# Design review: a nanobody against a bacterial PDZ domain-containing protein

The target is a PDZ domain-containing protein from Pseudomonadota, and the sequence used here may be just one domain of it. The site is a surface of strands and loops that includes the C-terminal end of this chain and mixes acidic side chains with hydrophobic ones.

Target sequence: MSGSGGGGGGGGGAADWDISCDTLVIETQLTSPNAAVIAGIQVNDVLPVESRQMNGMTVVVVVHNGQVAGGLAAPQLQRLRECMNAGTDYEAKVLSKSNGQVRVSVRPVSL

Starting nanobody: QVQLQESGGGLVQAGGSLRLSCAASGSISHFHTRGWYRQAPGKQREFVAISRARATKYAGSVKGRFTISRDNAKNTVYLQMNSLEPEDTAVYYCNVKIRTTDYWGQGTQVTVSA

The two are predicted to dock like this:
Amino acid sequence: MSGSGGGGGGGGGAADWDISCDTLVIETQLTSPNAAVIAGIQVNDVLPVESRQMNGMTVVVVVHNGQVAGGLAAPQLQRLRECMNAGTDYEAKVLSKSNGQVRVSVRPVSL
Amino acid sequence: QVQLQESGGGLVQAGGSLRLSCAASGSISHFHTRGWYRQAPGKQREFVAISRARATKYAGSVKGRFTISRDNAKNTVYLQMNSLEPEDTAVYYCNVKIRTTDYWGQGTQVTVSA
């Protein structure tokens, strides 16, 4: 059980004792980055994290100017989906952009 | 690019309410920080309320009395001001921050009489 909630760094789970939605943070690279979209992205940009329907599946993506910049894949992805469905908004801060790859820190929207 | 127009200011007695509106022209996202600031005579402009996505933040002096909200279809942000006090008398400015650029409206006067 503890491994599904964050032990070992691998488990995405539905465990009720898990990290609160308001403290969930994920650092990862965008998957399948869209070269045209990421050309307009700069380090320290803060971008929306959204759920999109693609081929009948719900995917979690990072958006820039209404267009998908890339997807999110991480061990915590299931927890992120649960928190988003429960009403927590997330944002992706661009940490680096190099060689067509974009690293982001995903965390709850904060002011 | 972005032009902001405030409305809804006026004269009101202490304890009263006003709703300010800020209509924006141009392309704005719900992920751009929008807010309200105010400036009383002889004072610096001060933060009142800001919102991004569904998150909100208020100055301590207005928390519980003022509510920021928005209508994305109308590209408009609102400030509901309840339980107004004479100390709330100021010009209220709408703001949108896009990346590193701040856009400001012309301001609307709110005057609260005792």

Residues are numbered sequentially along each chain, not by an antibody scheme. All structures and changes in binding described here come from computational prediction, and none is measured.

At the start, binder F31 in CDR1 rests on target L47, P48, E91 and V109. In CDR2, R52 forms a salt bridge with target E91 and R54 forms one with target D89, while I50, A55 and K57 gather around target L111. In CDR3, R99 pairs with target D45. Each trial is made on, and compared with, the best design so far, called the template.

## The three CDR loops

Trial 1, F31E, is predicted to improve binding. The phenylalanine lies against target L47, P48, E91 and V109. The glutamate keeps the contact with P48 and hydrogen-bonds to target H64 and the backbone of N65. Elsewhere, binder A55 gains contact with target V109 and K57 bonds to the backbone of target L111, while R54 stops resting on target G87. The likely lesson is that a hydrogen-bond acceptor can reach polar partners here that a phenyl ring cannot use. F31E enters the template.

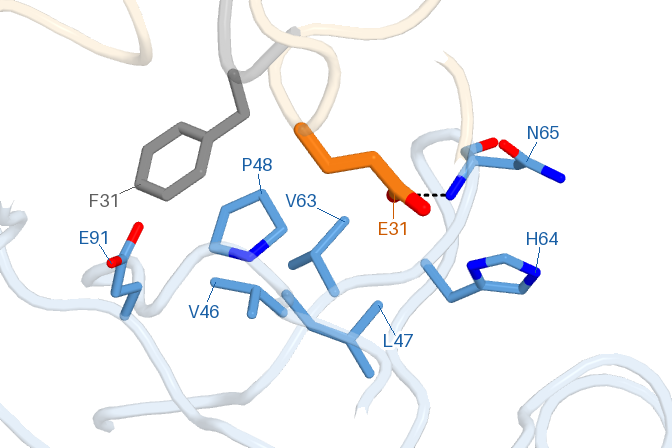
F31E near target L47, P48, H64, N65 and E91, with the old side chain in gray, the new one in orange and target residues in blue. Dashes in these pictures mark polar contacts in a single prediction; a bond that most other predictions lack is treated as absent in the text.

Trial 2, S51D/T56A, gives a far poorer predicted binder. Both original residues only graze target L111, and the variant has no reliable docking position. An added charge or a lost threonine could disturb the shape of CDR2, but the contacts do not explain the result, and the two mutations cannot be separated.

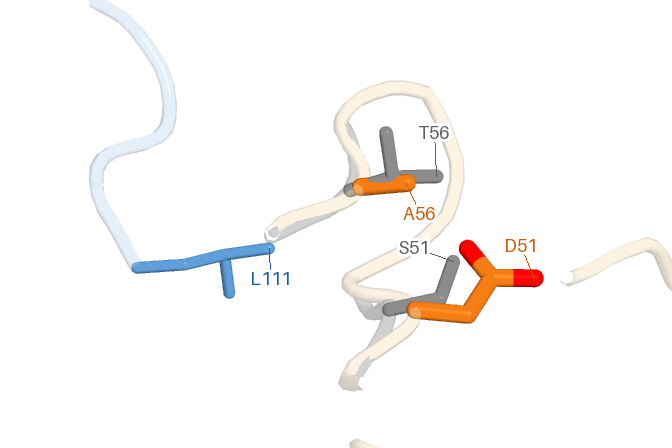
S51D/T56A near target L111, with the variant overlaid on the earlier design's pose.

In trial 3, R99Q, predicted affinity decreases. The arginine forms a salt bridge with target D45, lies against Q42 and hydrogen-bonds to the backbone of G40. The glutamine is left with a hydrogen bond to D45. In this template, the shorter, neutral side chain apparently does not make up for the lost reach and charge pairing, so R99 stays.

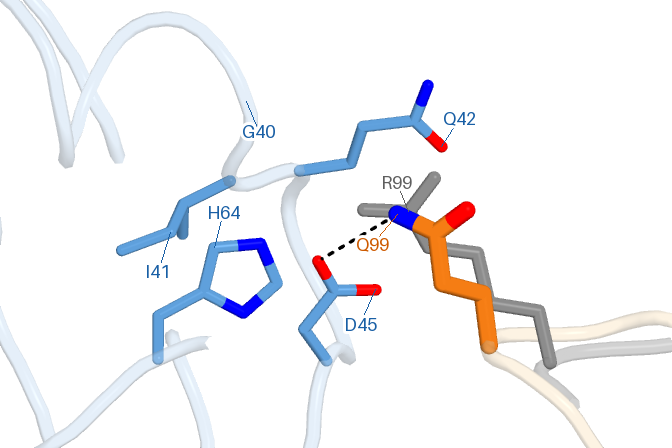
R99Q with target G40, I41, Q42, D45 and H64.

Trial 4, E31A/A53I, is predicted to be severely damaging, and the complex can no longer be modelled with confidence. Alanine cannot make the hydrogen bonds that binder E31 offers to target H64 and N65. Binder A53 has no stable contact in this template, but a branched isoleucine might crowd its surroundings. Either mutation could be responsible, and neither is kept.

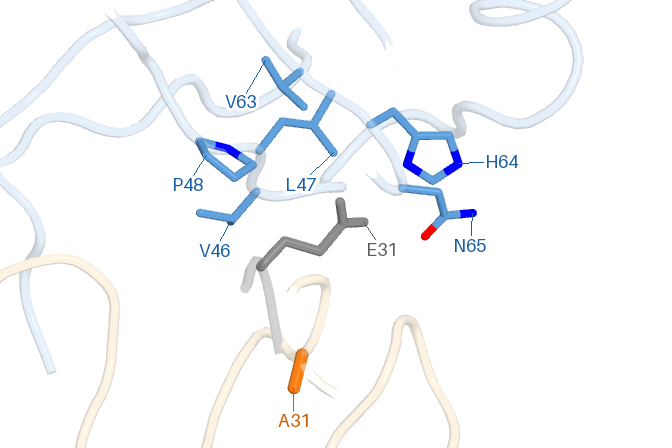
E31A near target L47, P48, H64 and N65, with the variant overlaid on the earlier design's pose.

## CDR2 at the target's C-terminus

Trial 5, I50Y/A55G, is predicted to impair binding greatly. In the template, binder I50 sits against target L111, and A55 touches both V109 and L111. The variant finds no convincing pose. Tyrosine puts a larger, more polar group in this nonpolar cluster, while glycine removes a methyl group and loosens the backbone. Both are plausible costs, and the trial does not distinguish them.

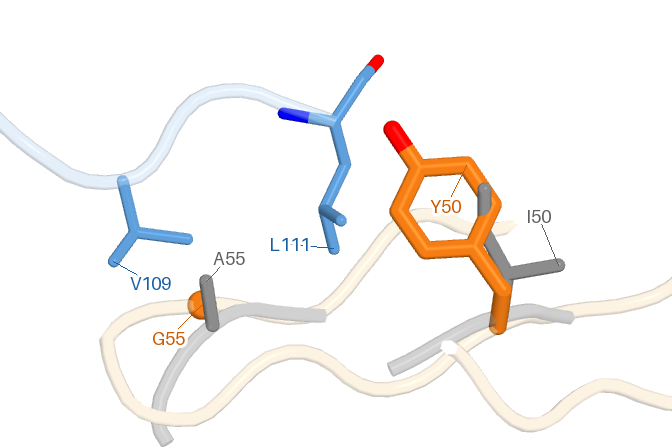
I50Y/A55G beside target V109 and L111, with the variant overlaid on the earlier design's pose.

With A55V in trial 6, predicted affinity increases. The valine keeps alanine's contacts with target V109 and L111 and also reaches target D89. Its extra methyl groups probably fill the space between these residues more completely, without adding a long, flexible chain. The template now carries F31E/A55V.

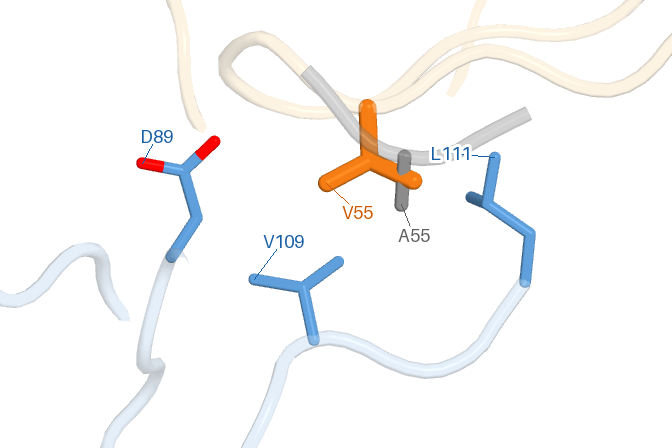
A55V among target D89, V109 and L111.

Trial 7, V55L/T56W, yields a much poorer predicted binder. Binder V55 fits against target D89, V109 and L111, and T56 only brushes L111. With both enlarged, no dependable binding pose emerges. Leucine may overfill the space that valine occupies, or tryptophan may disrupt the loop, so this result does not establish a size limit for position 55 alone.

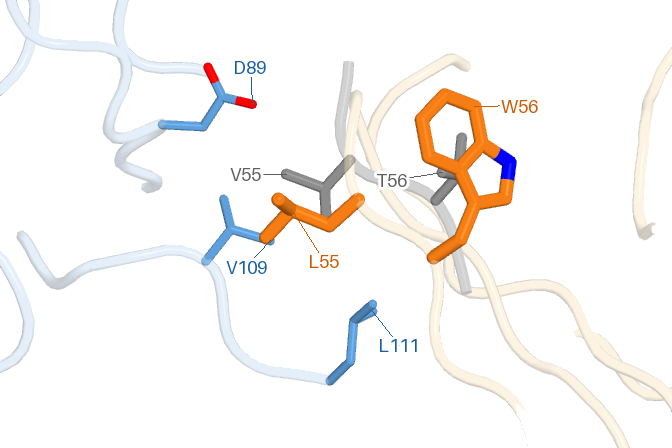
V55L/T56W with target D89, V109 and L111.

## Polar contacts around target H64 and N65

Trial 8 applies R99Q to the template containing V55, and predicted affinity falls sharply. The arginine's contacts with target G40, Q42 and D45 disappear, and the glutamine instead lies against target H64 and hydrogen-bonds to it as the nanobody shifts. Binder E31 loses H64 and comes close to the like-charged target E50, and binder S29 loses its bond to target N65. New contacts from binder R52 to target V109 and from A53 to target D89 do not compensate. This suggests that the arginine helps hold the orientation on which CDR1 depends, and it is retained.

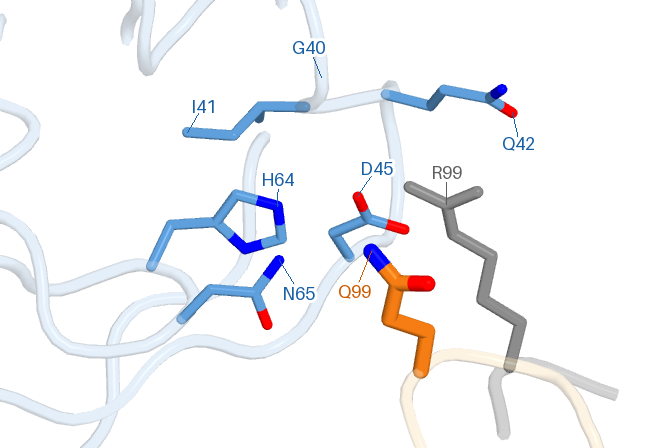
R99Q with target G40, Q42, D45, H64 and N65.

Trial 9, S29A, is predicted to impair binding. The serine touches target N65 and hydrogen-bonds to it, whereas the alanine has no lasting contact. Binder E31 also loses its hold on target H64 and the backbone of N65, although R52 and A53 gain contact around target V109 and D89. The serine hydroxyl seems to steady CDR1 as well as making its own bond, and S29 stays.

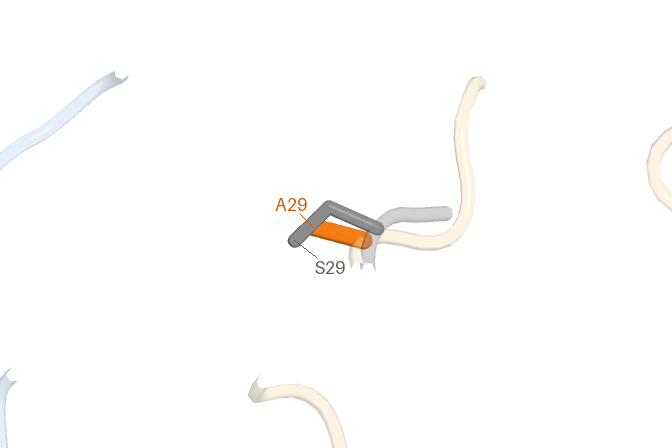
S29A, with the old binder overlaid on the new pose and no target residue close enough to be drawn.

## The CDR2 arginine at 52 and the CDR1 edge

Trial 10, R52W, is predicted to be highly damaging. The arginine forms a salt bridge with target E91, hydrogen-bonds to the backbone of S110 and rests against L111. With tryptophan, the nanobody cannot be placed with confidence. The ring offers ample surface but no positive charge, which suggests that bulk cannot stand in for arginine's polar interactions.

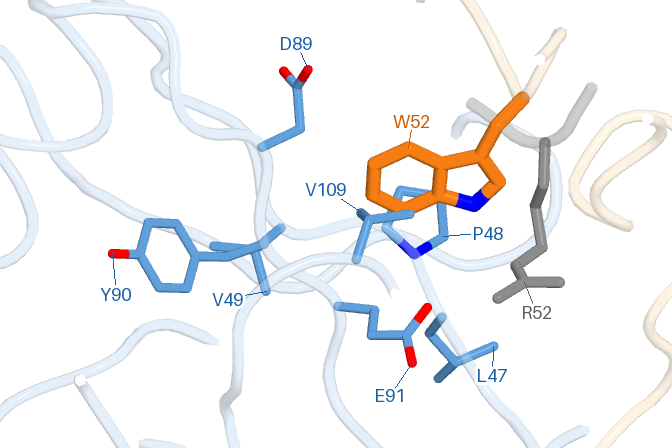
R52W near target L47, P48, D89, E91 and V109.

Trial 11, H30S/S51T, gives a better predicted binder. Binder H30 leans on target P48, while the serine replacing it has no consistent contact. T51 only skims target L111, as S51 does. The one interaction gained is a backbone hydrogen bond from binder R54 to target D89. The loops may settle more favorably, but the direct contacts do not explain the gain, and neither mutation can take the credit alone. Both join the template.

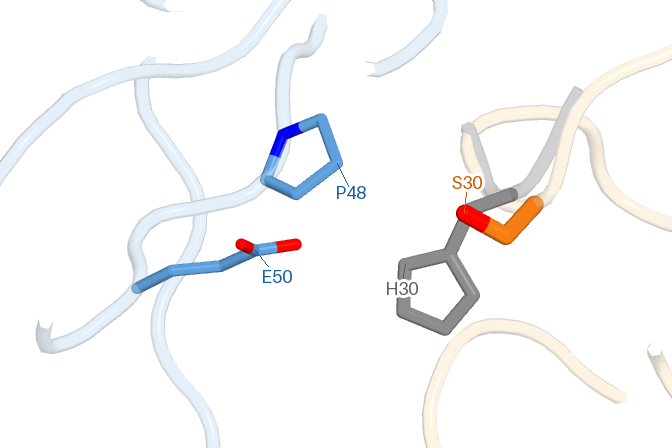
H30S beside target P48 and E50.

For trial 12, R52L/T56P, predicted affinity drops steeply, and no credible pose remains. Leucine cannot reproduce the bonds from binder R52 to target E91 and the S110 backbone. Proline replaces a threonine that hardly meets target L111, but it restricts the backbone and could distort CDR2. This pair alone does not show how the damage is divided.

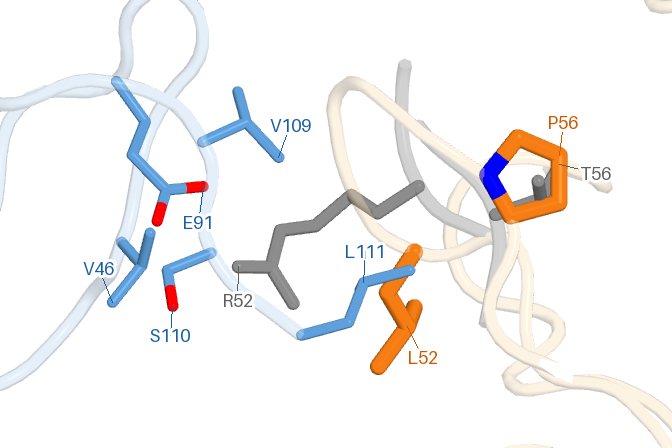
R52L/T56P near target E91, V109, S110 and L111, with the variant overlaid on the earlier design's pose.

## The loops facing target D45 and E91

Trial 13 tests R99Q on the template containing S30 and T51, and it is predicted to impair binding. The arginine hydrogen-bonds to target Q42 and the G40 backbone and pairs with D45. The glutamine makes only glancing contact with G40 and D45, and binder E31 no longer lies closely against target H64. Here the glutamine appears to find no firm partner to replace those it gives up.

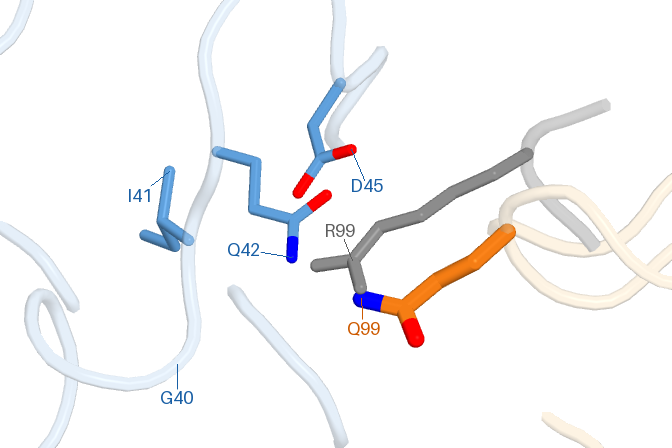
R99Q with target G40, I41, Q42 and D45.

Trial 14, R99H, also produces a poorer predicted binder. The histidine touches target Q42 and D45 and hydrogen-bonds to D45, but the salt bridge and the bonds to Q42 and the G40 backbone are gone. Being shorter and mostly uncharged at neutral pH, it probably does only part of the arginine's job. The template is unchanged.

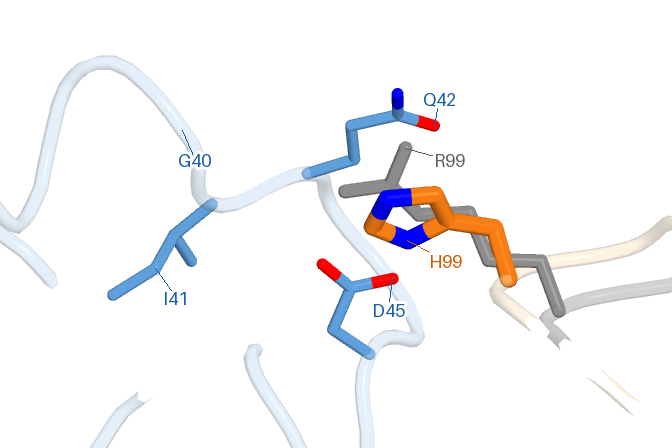
R99H with target G40, I41, Q42 and D45.

Trial 15, R52L, is predicted to weaken binding drastically. The arginine's links to target E91, S110 and L111 give way to a complex with no trustworthy pose. R52L is therefore enough to cause a loss like that in trial 12, without the proline. Since both an aliphatic and an aromatic replacement fare badly, the charged, hydrogen-bonding end of the arginine is probably what matters.

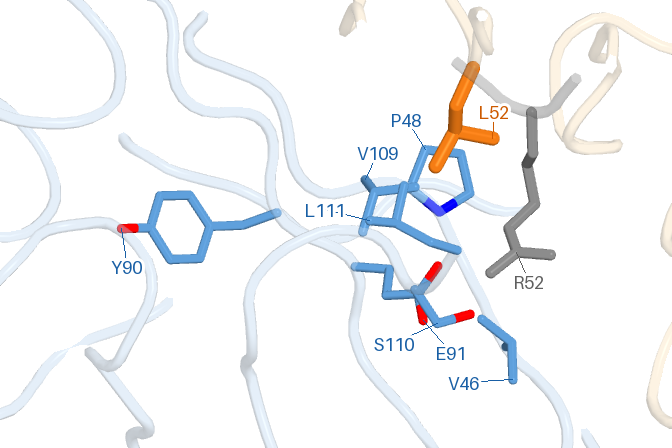
R52L near target P48, E91, V109, S110 and L111.

Trial 16, H32A/R99Q, is predicted to be advantageous. Binder H32 only brushes target N65, and A32 makes no persistent contact. Q99 gives up the arginine's interactions with target G40 and Q42 and its salt bridge, and instead lies against D45 and hydrogen-bonds to the backbone of V46. Binder R54 also regains contact with target G87.

R99Q alone is damaging on this same template in trial 13, so H32A makes the difference when glutamine is present. Removing the histidine ring may let the glutamine settle against the target strand. H32A is not tested with R99, so its effect alone is unknown. Both mutations are kept.

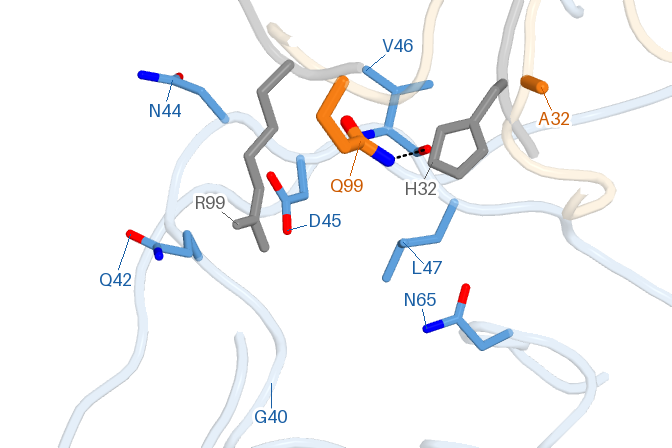
H32A/R99Q near target G40, Q42, D45, V46 and N65.

## The resulting interface

The best design overall comes from trial 16 and carries H30S/F31E/H32A/S51T/A55V/R99Q. It is a far better predicted binder than the starting nanobody, and its interface is modelled with confidence.

Final nanobody: QVQLQESGGGLVQAGGSLRLSCAASGSISSEATRGWYRQAPGKQREFVAITRARVTKYAGSVKGRFTISRDNAKNTVYLQMNSLEPEDTAVYYCNVKIQTTDYWGQGTQVTVSA

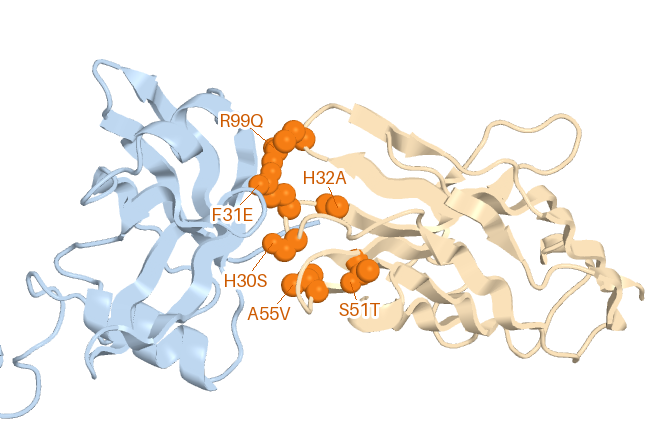
The whole final complex, with the target in pale blue, the binder in pale orange and the side chains that differ from the start as orange spheres.

## What this target wants from a binder

In CDR2, the predictions favor arginine at 52, paired with target E91 and bonded to the S110 backbone. Valine is preferred to alanine at 55, where it joins I50 and K57 around the hydrophobic end of the target chain. Binder R54 pairs with target D89, though its importance is not tested by mutation.

In CDR1, they favor polar side chains facing target H64 and N65: glutamate at 31 and a hydroxyl-bearing serine at 29. S30 and T51 are supported only as a pair. At 99 in CDR3, the preference depends on context. Arginine is favored while H32 is present, but the best predicted combination is A32 with a glutamine that reaches the backbone of target V46.

The predictions argue against hydrophobic replacements for R52, removing the S29 hydroxyl, and putting glutamine or histidine at 99 while H32 remains. They also disfavor S51D/T56A, E31A/A53I, I50Y/A55G and V55L/T56W, with the caution that these results apply to the pairs and leave each single mutation untested.